# Fitting an antibody to the loops and strands of a fimbrial protein

The surface this antibody covers on its target, a fimbrial protein from Morganellaceae, combines a loop of mostly small residues with neighbouring strands that carry hydrophobic, polar and positively charged side chains.

Target sequence: MRLTFTGTADSTDITSLYKNNGTATNIAIQLQSGDGATPLGNSKVLTIPTNGQPLVSIPLRTRAFSSLGNGTSGTLSANITATITYL

The binder is an antibody Fv with a heavy chain (HC) and a light chain (LC).

Starting design: VH: QVQLVQSGPEVKKPGASVKVSCKASGYTITDHVLSWVRQAPGQGLEWLGWIDPEYGITNYAQKFQGRVTMTTDTSTSTASMELRSLRSDDTAVYYCARIPTYDDDDDYDEDSDGNAPWGQGTLVTVSS VL: DIQMTQSPVSLSASVGDRVTITCRASQSEVSDVNWYQQKPGRAPKLLIYYTSNLATGGPSRFSGRGSETEFSLTISSLQPEDFATYYCQQSYAGLHTFGQGTKLEIK

Backbone model:
């Protein structure tokens, strides 16, 4: 099974951060693996062996992140697409 | 001073269950994912799973799926791991540990994720 | 299922030596590796996270590098307190695997 993540990258870290379309400034949105250890930025691809399992669970988490500091209060919004391809 | 303090040693018979607890201090338990890892005598490290205490989301190693349950009680800052249907080859030291992750403080230096402590370990002995 | 194979399994070296321990992943989609030090009778301790970052309070003689399938931990000048077993660990897609360990003995 293959997962491809896509969305609008944030210019402060195009490999790990998504641009905030909300009102908060100097803040981006980070998608991560459920353990928080792996950033899942724009164009990230995960290849996960299914080993014949009928159900595969991939927990995810999100956080707000300010690479340059001085994030302002406001809303957060990003659209991230996970495309699933069975091999 | 971040600390993870685990419950004391356990002796169990085959077929029983064991519950190991891990009390967090010096940080808010819901801020970090906790991992459970075991080490059989003279052997390497084996991952059992992790829990996100904020949402109760878990991920278990396939080997333990169906035998392990991980929970948290945020009111006591305590995580627990229960292993059921014990066998003699489950004899091991069981550890809780914080997983190294990005800092969730959006106003602070994210490079500080280098503090990921381990509990002291809990010996579980399974013998007839 | 990602396997992590460490090399060497054990090693003896002298104080002041440069030591390198390697960890090989079974697939190239492992992006980062953590390194842990464990002394006898003690819990493991984080040394290196995300391949190359030194853990808080860790000695600067430890460094990590690598990408894809090949990762290494280097001790630039071995000290007597570095006697321990070292483990690499990967967390691809939230699934964790440890290497089998490398026991470092100091002469």
């Amino acid at each position: 099974m293959r997962l491809t993540f896509t969305g609008t990258a944030d210019s402060t870290d195009i490999t790990s951060l998504y641009k905030n379309n909300g009102t908060a400034t100097n803040i981006a949105i980070q998608l991560q693996s459920g353990d928080g250890a792996t950033p899942l930025g724009n164009s990230k691809v995960l290849t996960i062996p299914t080993n014949g399992q009928p159900l595969v669970s991939i927990p995810l988490r999100t956080r707000a992140f300010s690479s340059l500091g001085n994030g302002t209060s406001g809303t957060l919004s990003a659209n991230i697409t996970a495309t699933i391809t069975y091999l | 001073q971040v600390q993870l303090v685990q419950s004391g040693p356990e002796v169990k018979k085959p077929g029983a269950s064991v519950k190991v607890s891990c009390k967090a201090s010096g940080y808010t338990i819901t801020d970090h994912v906790l991992s459970w890892v075991r080490q059989a005598p003279g052997q390497g490290l084996e991952w059992l799973g992790w829990i996100d205490p904020e949402y109760g989301i878990t991920n278990y190693a396939q080997k333990f799926q169906g035998r392990v349950t991980m929970t948290t009680d945020t009111s006591t800052s305590t995580a627990s791991m229960e292993l059921r249907s014990l066998r003699s080859d489950d004899t091991a030291v069981y550890y809780c540990a914080r997983i190294p992750t990005y800092d969730d403080d959006d106003d602070y230096d994210e490079d500080s994720d280098g503090n990921a402590p381990w509990g002291q370990g809990t010996l579980v002995t399974v013998s007839s | 299922d990602i396997q992590m194979t460490q090399s060497p399994v054990s090693l003896s070296a002298s104080v002041g030596d440069r030591v390198t321990i390697t960890c090989r992943a079974s697939q190239s989609e492992v992006s980062d590796v953590n390194w842990y030090q464990q002394k006898p009778g003690r819990a493991p301790k984080l040394l290196i996270y995300y391949t190359s970052n030194l853990a808080t309070g860790g000695p600067s003689r430890f460094s990590g590098r690598g990408s894809e399938t090949e990762f290494s931990l280097t001790i630039s000048s071995l000290q007597p307190e570095d006697f321990a077993t070292y483990y690499c660990q990967q967390s691809y897609a939230g699934l964790h695997t440890f290497g089998q360990g490398t026991k470092l003995e100091i002469k």

All structures and binding outcomes here come from computation, with nothing measured. Numbering is sequential along each chain, and residues without an HC or LC label belong to the target. Each mutant is built from, and compared with, the best design so far, called the template.

At the start, HC Trp50 lies against Gly34, Asp35 and Pro59, and HC Asp52 forms a salt bridge with Arg61. LC His96 hydrogen-bonds to Asp35, and LC Glu29 to Thr47.

## The third loops of both chains

Problem: What happens when LC serine 91 to methionine, LC tyrosine 92 to asparagine and LC leucine 95 to tryptophan are combined?

Solution: Predicted binding is improved, and this mutant becomes the template. LC Met91 rests on Ala37 and makes a backbone hydrogen bond to Thr38, residues the serine only grazes. LC Asn92 trades the tyrosine's contacts with Leu46 and Thr47 for a hydrogen bond to Lys44. LC Trp95 reaches Ile48 and Pro49, whereas leucine has no steady partner. Added hydrophobic contact may help, but no single replacement can take the credit.

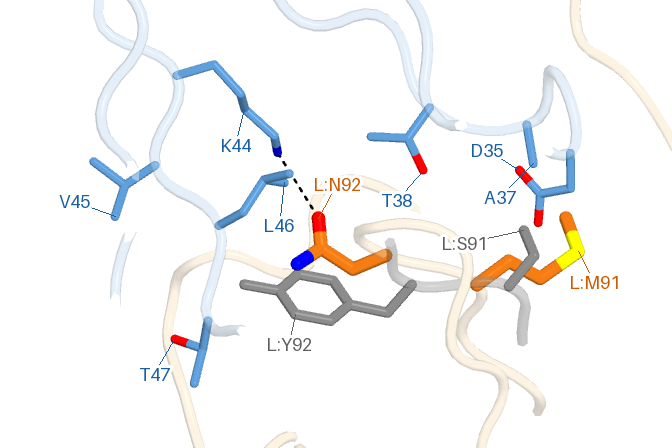
LC tyrosine 92 to asparagine and LC serine 91 to methionine, with old side chains gray, new ones orange and target residues, including Ala37, Thr38 and Lys44, blue. Here and below, any dashes link polar atoms that lie close in one sampled model; a bond that most other predictions lack is treated as absent in the text.

Problem: What does HC isoleucine 99 to phenylalanine do?

Solution: Predicted binding is essentially unchanged, so the template stays. Isoleucine brushes Asp35 and Ala37, while the ring finds no lasting contact. Nearby HC residues gain contacts with Gly36, but LC Tyr50 loses Ala37, and these shifts may cancel.

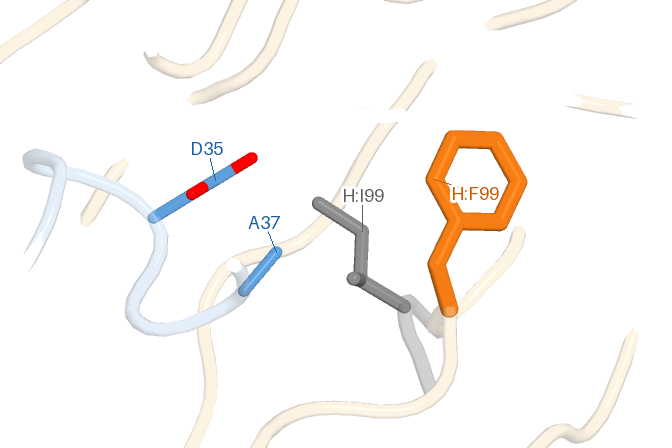
HC isoleucine 99 to phenylalanine, with target Asp35 and Ala37.

Problem: How does a mutant fare with HC aspartate 52 to glutamate, HC tyrosine 102 to isoleucine and LC glycine 94 to aspartate?

Solution: It ranks far worse and is dropped. In the template, HC Asp52 pairs with Arg61, HC Tyr102 leans on Pro39, and LC Gly94 skims Ser33 and Asp35. The model cannot place the mutant reliably, so its contacts are unknown. A new negative charge near Asp35 could be repelled, though any of the replacements might be responsible.

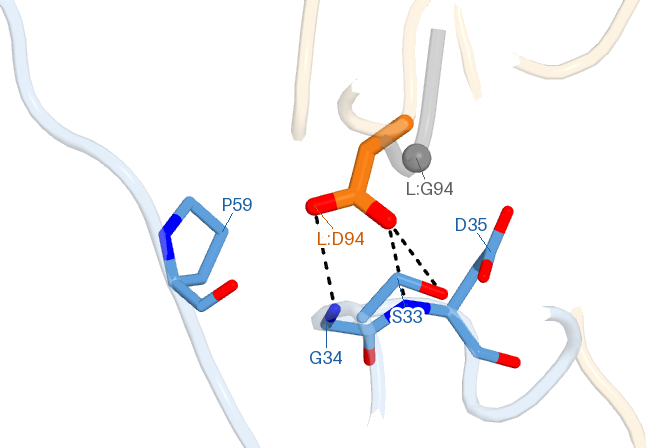
LC glycine 94 to aspartate, with target Ser33, Gly34, Asp35 and Pro59.

Problem: Does LC asparagine 92 to threonine make a difference?

Solution: The ranking is about the same, and asparagine stays. Threonine gives up the hydrogen bond to Lys44 and only grazes Thr38 and Leu46. Other contacts shift both ways, and a new bond from LC Glu29 to the Thr47 backbone may help compensate.

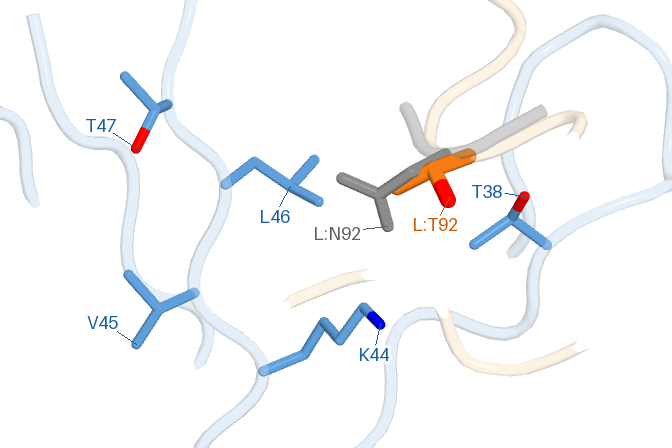
LC asparagine 92 to threonine, with target Thr38, Lys44 and Leu46.

## Around the target's Gly34 to Pro39 loop

Problem: What follows from LC aspartate 32 to tyrosine?

Solution: The mutant ranks better and becomes the template. Aspartate, in the first LC loop, has no steady target contact. Tyrosine lies against Thr38 and hydrogen-bonds to both that residue and the Ala37 backbone. Its long, hydroxyl-tipped ring seems to span a gap that aspartate cannot.

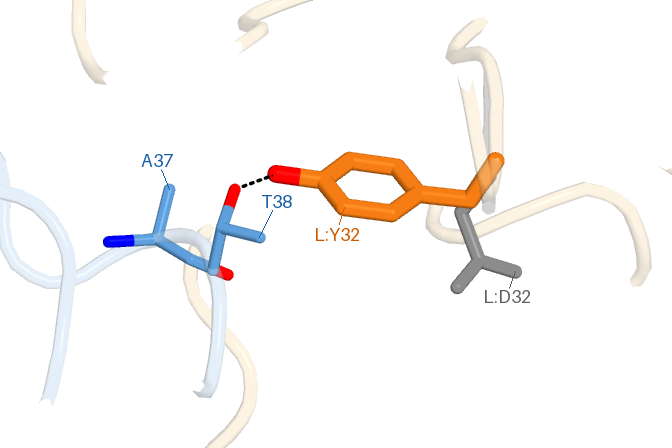
LC aspartate 32 to tyrosine, with target Ala37 and Thr38.

Problem: How does the design respond to HC threonine 101 to glycine?

Solution: Predicted binding holds about level, and the template is kept. Threonine only lightly meets Asp35, Gly36 and Ala37, and glycine has no stable contact. Although LC Tyr50 also loses Ala37, the threonine side chain appears to contribute little in this template.

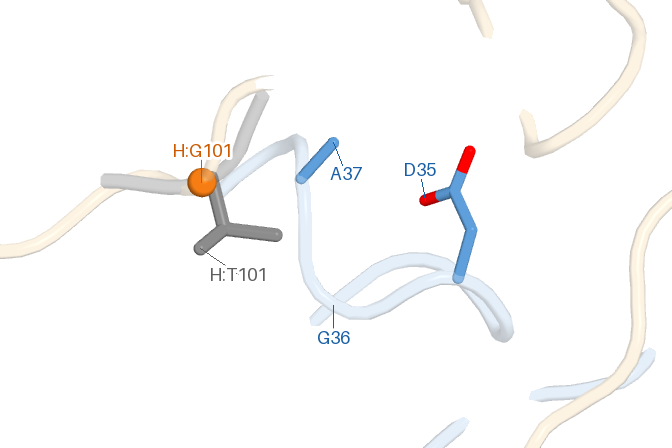
HC threonine 101 to glycine, with target Asp35, Gly36 and Ala37.

Problem: What about HC aspartate 109 to isoleucine?

Solution: The model finds no real difference, so aspartate remains. Neither residue holds a contact with the target, which probably explains why exchanging a charge for a hydrophobic group matters so little.

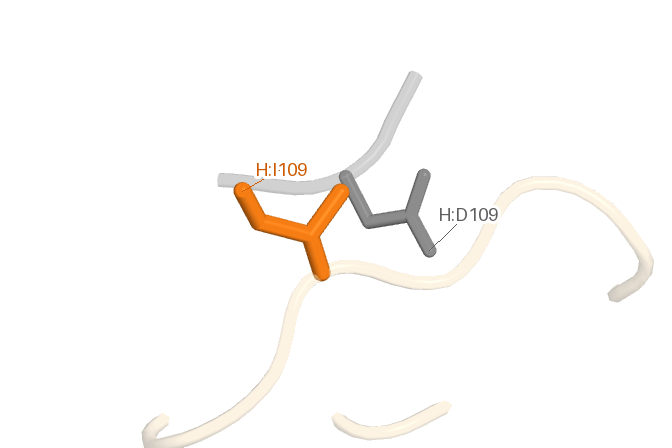
HC aspartate 109 to isoleucine, with no target residue near enough to draw.

## The tip of the third LC loop

Problem: Where does LC glycine 94 to histidine leave the design?

Solution: It is far less likely to bind, by the model, and glycine stays. Glycine sits lightly by Ser33 and Asp35, while histidine presses against Ile48 and Pro59. Meanwhile, LC Glu29 loses a hydrogen bond to Thr47, LC Ser31 loses its bond to Lys44, and LC Ala93 leaves Leu46. The added bulk may pry the LC away from that strand.

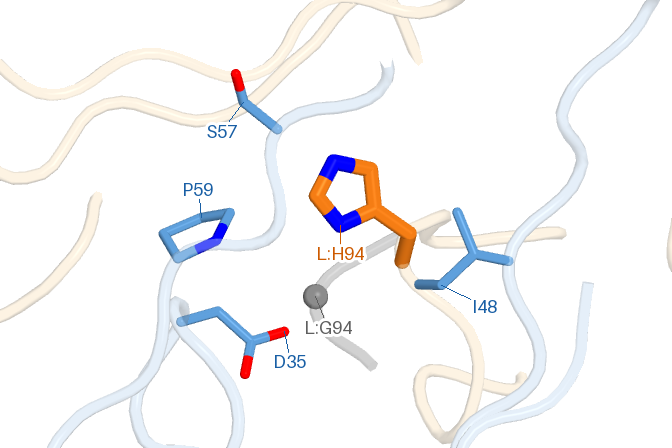
LC glycine 94 to histidine, with target Asp35, Ile48 and Pro59.

Problem: What is the effect of LC tryptophan 95 to tyrosine?

Solution: Predicted binding is about unchanged, and tryptophan is retained. Tryptophan covers Ile48, Pro49 and Ile58, whereas tyrosine hydrogen-bonds to the Ser57 backbone. The polar bond apparently makes up for the lost hydrophobic contact.

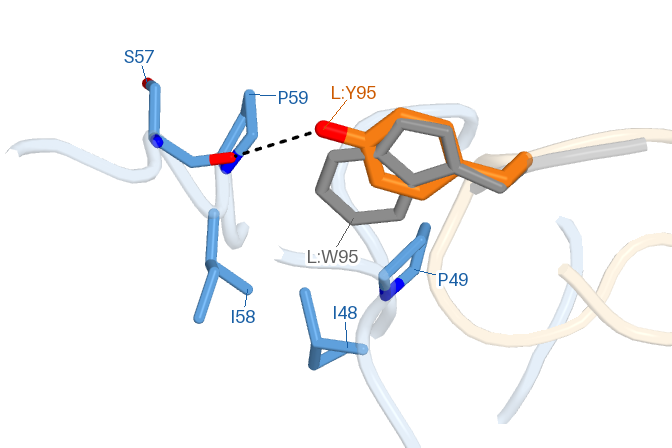
LC tryptophan 95 to tyrosine, with target Ile48, Pro49, Ser57 and Ile58.

## The target loop and its flanks

Problem: How does HC tyrosine 102 to leucine compare with the template?

Solution: It improves predicted binding and is carried forward. In this template, tyrosine only brushes Ala37 and Arg63. Leucine nestles among Gln32, Ala37, Thr38 and Pro39, and its backbone hydrogen-bonds to that of Gly36. HC Asp106 also gains a salt bridge with Arg63. The smaller, branched side chain plausibly lets the third HC loop settle closer.

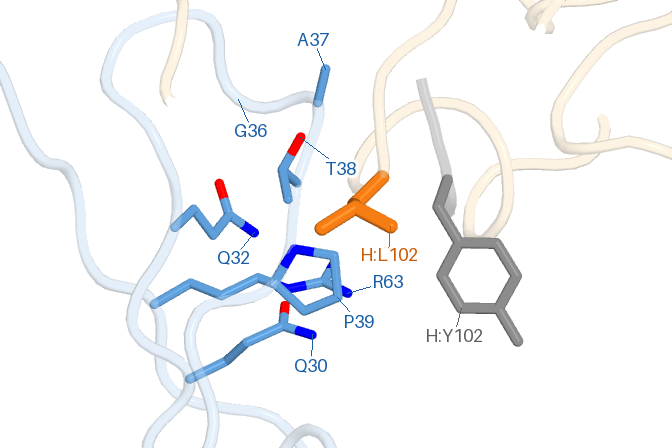
HC tyrosine 102 to leucine, with target Gln32, Gly36, Ala37, Thr38 and Pro39.

Problem: What comes of LC glycine 94 to serine?

Solution: Predicted binding is sharply reduced, and the mutant is set aside. Serine goes beyond glycine's faint contacts to bond with the Gly34 backbone, but HC Gln62 loses Pro49 and HC Thr101 loses Gly36. Histidine and the aspartate-containing mutant also rank far worse, suggesting that this position needs glycine's tiny size or backbone freedom.

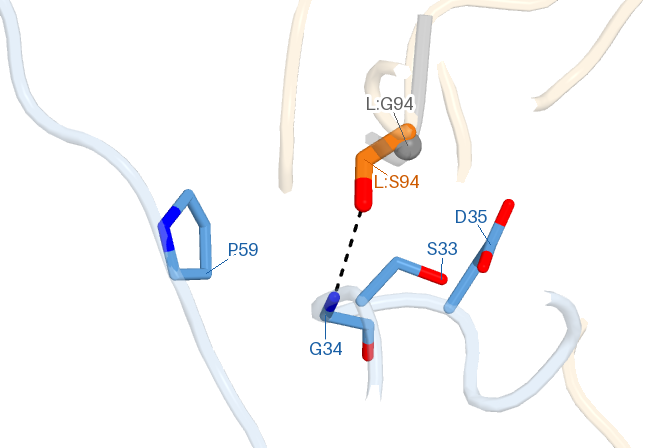
LC glycine 94 to serine, with target Ser33, Gly34 and Asp35.

Problem: How does LC asparagine 92 to phenylalanine rank?

Solution: It ranks worse, leaving the template in place. Asparagine here just grazes Lys44, Leu46 and Thr47, while phenylalanine lies firmly against Thr38, Lys44 and Leu46. Yet HC Gln62 again loses Pro49, and HC Thr101 loses Gly36. Since threonine is tolerated, the ring's bulk may be shifting the wider interface.

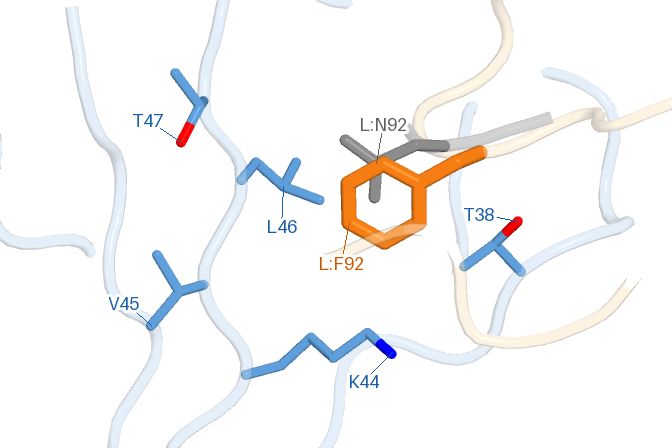
LC asparagine 92 to phenylalanine, with target Thr38, Lys44 and Leu46.

Problem: What results from combining HC isoleucine 57 to methionine, HC aspartate 106 to glycine and LC tyrosine 50 to asparagine?

Solution: The model rates this mutant much less likely to bind, and it is discarded. HC Met57 keeps the Pro59 contact and adds Gly34. However, HC Gly106 cannot form the aspartate's salt bridge with Arg63, and HC Asp103 loses its own bridge there. LC Asn50 lacks the tyrosine's hold on Ala37. These losses are plausible causes, but their effects cannot be separated.

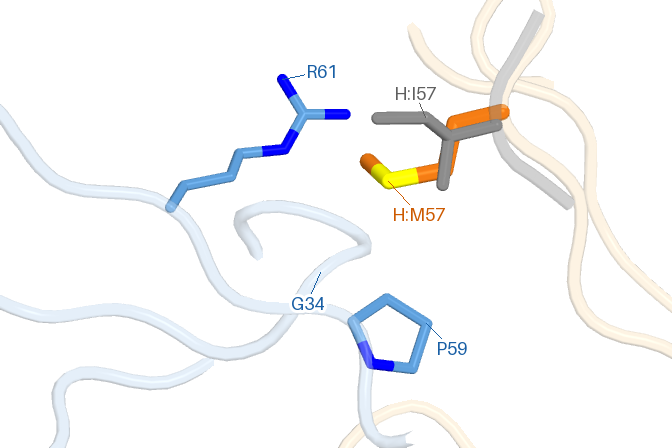
HC isoleucine 57 to methionine, with target Gly34, Pro59 and Arg61.

## The first and third LC loops

Problem: What does LC alanine 93 to asparagine change?

Solution: The mutant is more likely to bind, by the model, and takes over as the template. Asparagine keeps alanine's contact with Leu46 and adds a hydrogen bond to the Thr47 backbone. An amide suits a strand's exposed backbone groups, which may explain the gain. Next door, LC Asn92 picks up a backbone bond to Thr38.

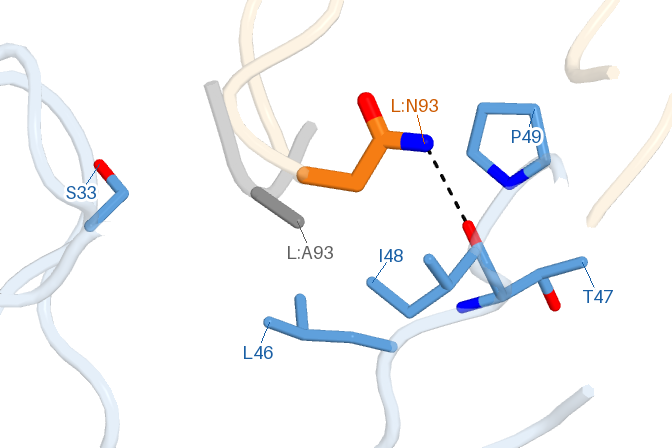
LC alanine 93 to asparagine, with target Leu46 and Thr47.

Problem: Does LC glutamate 29 to glutamine alter the prediction?

Solution: Predicted binding is reduced, so glutamate stays. Glutamate runs along the strand from Lys44 to Thr47, hydrogen-bonding at both ends, while glutamine keeps only Val45. LC Gln27 takes up Thr47, but HC Leu102 loses Gln32 and Gly36. Given the similar shapes of the old and new side chains, the carboxylate's ability to accept hydrogen bonds probably matters.

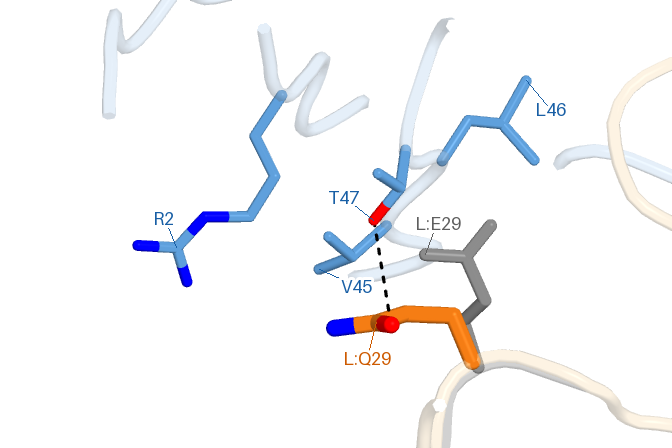
LC glutamate 29 to glutamine, with target Val45, Leu46 and Thr47.

Problem: What happens with LC glutamate 29 to tyrosine?

Solution: This mutant ranks worse and is not kept. The ring rests against Arg2 and Val45 without making glutamate's hydrogen bonds to Lys44 and Thr47, and HC Leu102 again loses Gln32 and Gly36. Aromatic contact seems a poor substitute for those bonds.

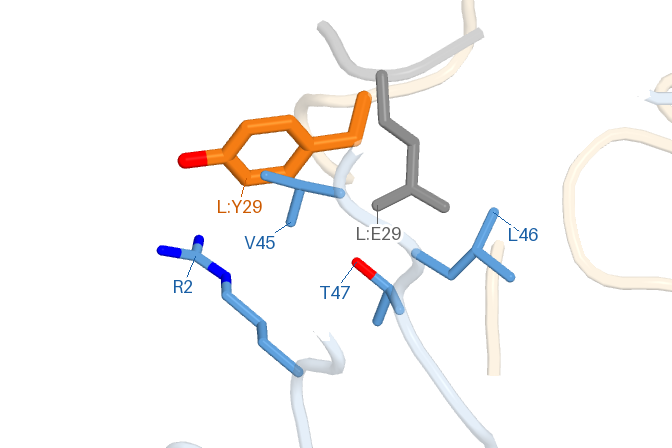
LC glutamate 29 to tyrosine, with target Arg2, Val45 and Thr47.

Problem: How does the design fare with LC tyrosine 32 to glycine?

Solution: Predicted binding falls steeply, and tyrosine is retained. Glycine keeps none of the tyrosine's contacts with Ala37 and Thr38, and a new bond from HC Asp103 to Gln32 evidently does not compensate. As with aspartate at this position, the likely shortcoming is reach.

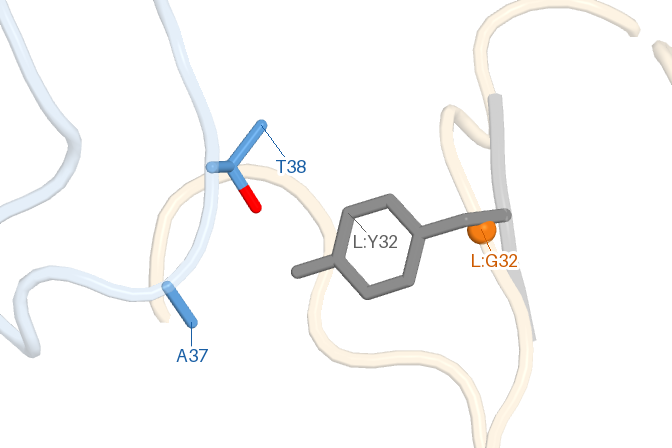
LC tyrosine 32 to glycine, with target Ala37 and Thr38.

## The whole interface

The best design carries LC Tyr32, LC Met91, LC Asn92, LC Asn93, LC Trp95 and HC Leu102. It ranks far better than the start, and its interface is predicted with confidence.

Final design: VH: QVQLVQSGPEVKKPGASVKVSCKASGYTITDHVLSWVRQAPGQGLEWLGWIDPEYGITNYAQKFQGRVTMTTDTSTSTASMELRSLRSDDTAVYYCARIPTLDDDDDYDEDSDGNAPWGQGTLVTVSS VL: DIQMTQSPVSLSASVGDRVTITCRASQSEVSYVNWYQQKPGRAPKLLIYYTSNLATGGPSRFSGRGSETEFSLTISSLQPEDFATYYCQQMNNGWHTFGQGTKLEIK

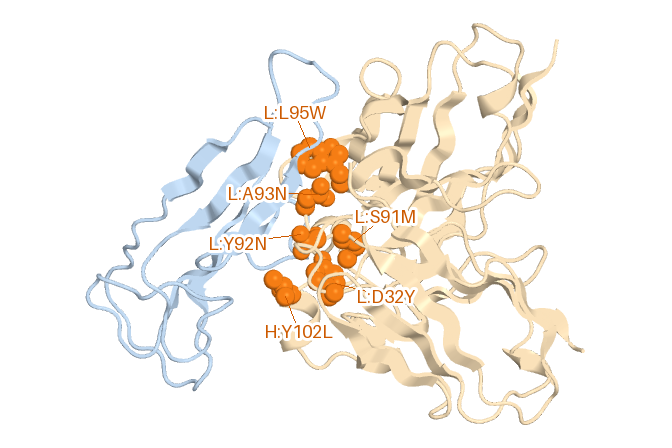
The whole final complex, with the target pale blue, the binder pale orange and side chains that differ from the start as orange spheres.

On the target's Gly34 to Pro39 loop, the predictions favor a close fit combined with hydrogen bonds to the backbone: a compact hydrophobic residue at HC 102 and a long, polar aromatic at LC 32. Along the Lys44 to Thr47 strand, they favor a carboxylate at LC 29, an amide at LC 93 and a modest polar side chain at LC 92. Tryptophan and tyrosine rank alike at LC 95.

The modelled interface also sets HC Asp52 against Arg61, HC Asp103 and HC Asp106 against Arg63, HC Trp50 over Pro59, and LC Tyr50 and LC Met91 against Ala37, though no mutant tests these alone. The replacements tried at HC 99, 101 and 109 make little predicted difference.

The predictions argue against adding a side chain at LC Gly94, placing phenylalanine at LC 92, or giving up LC Glu29 or LC Tyr32. They favor new contacts that leave both chains seated on the target loop and its neighbouring strand.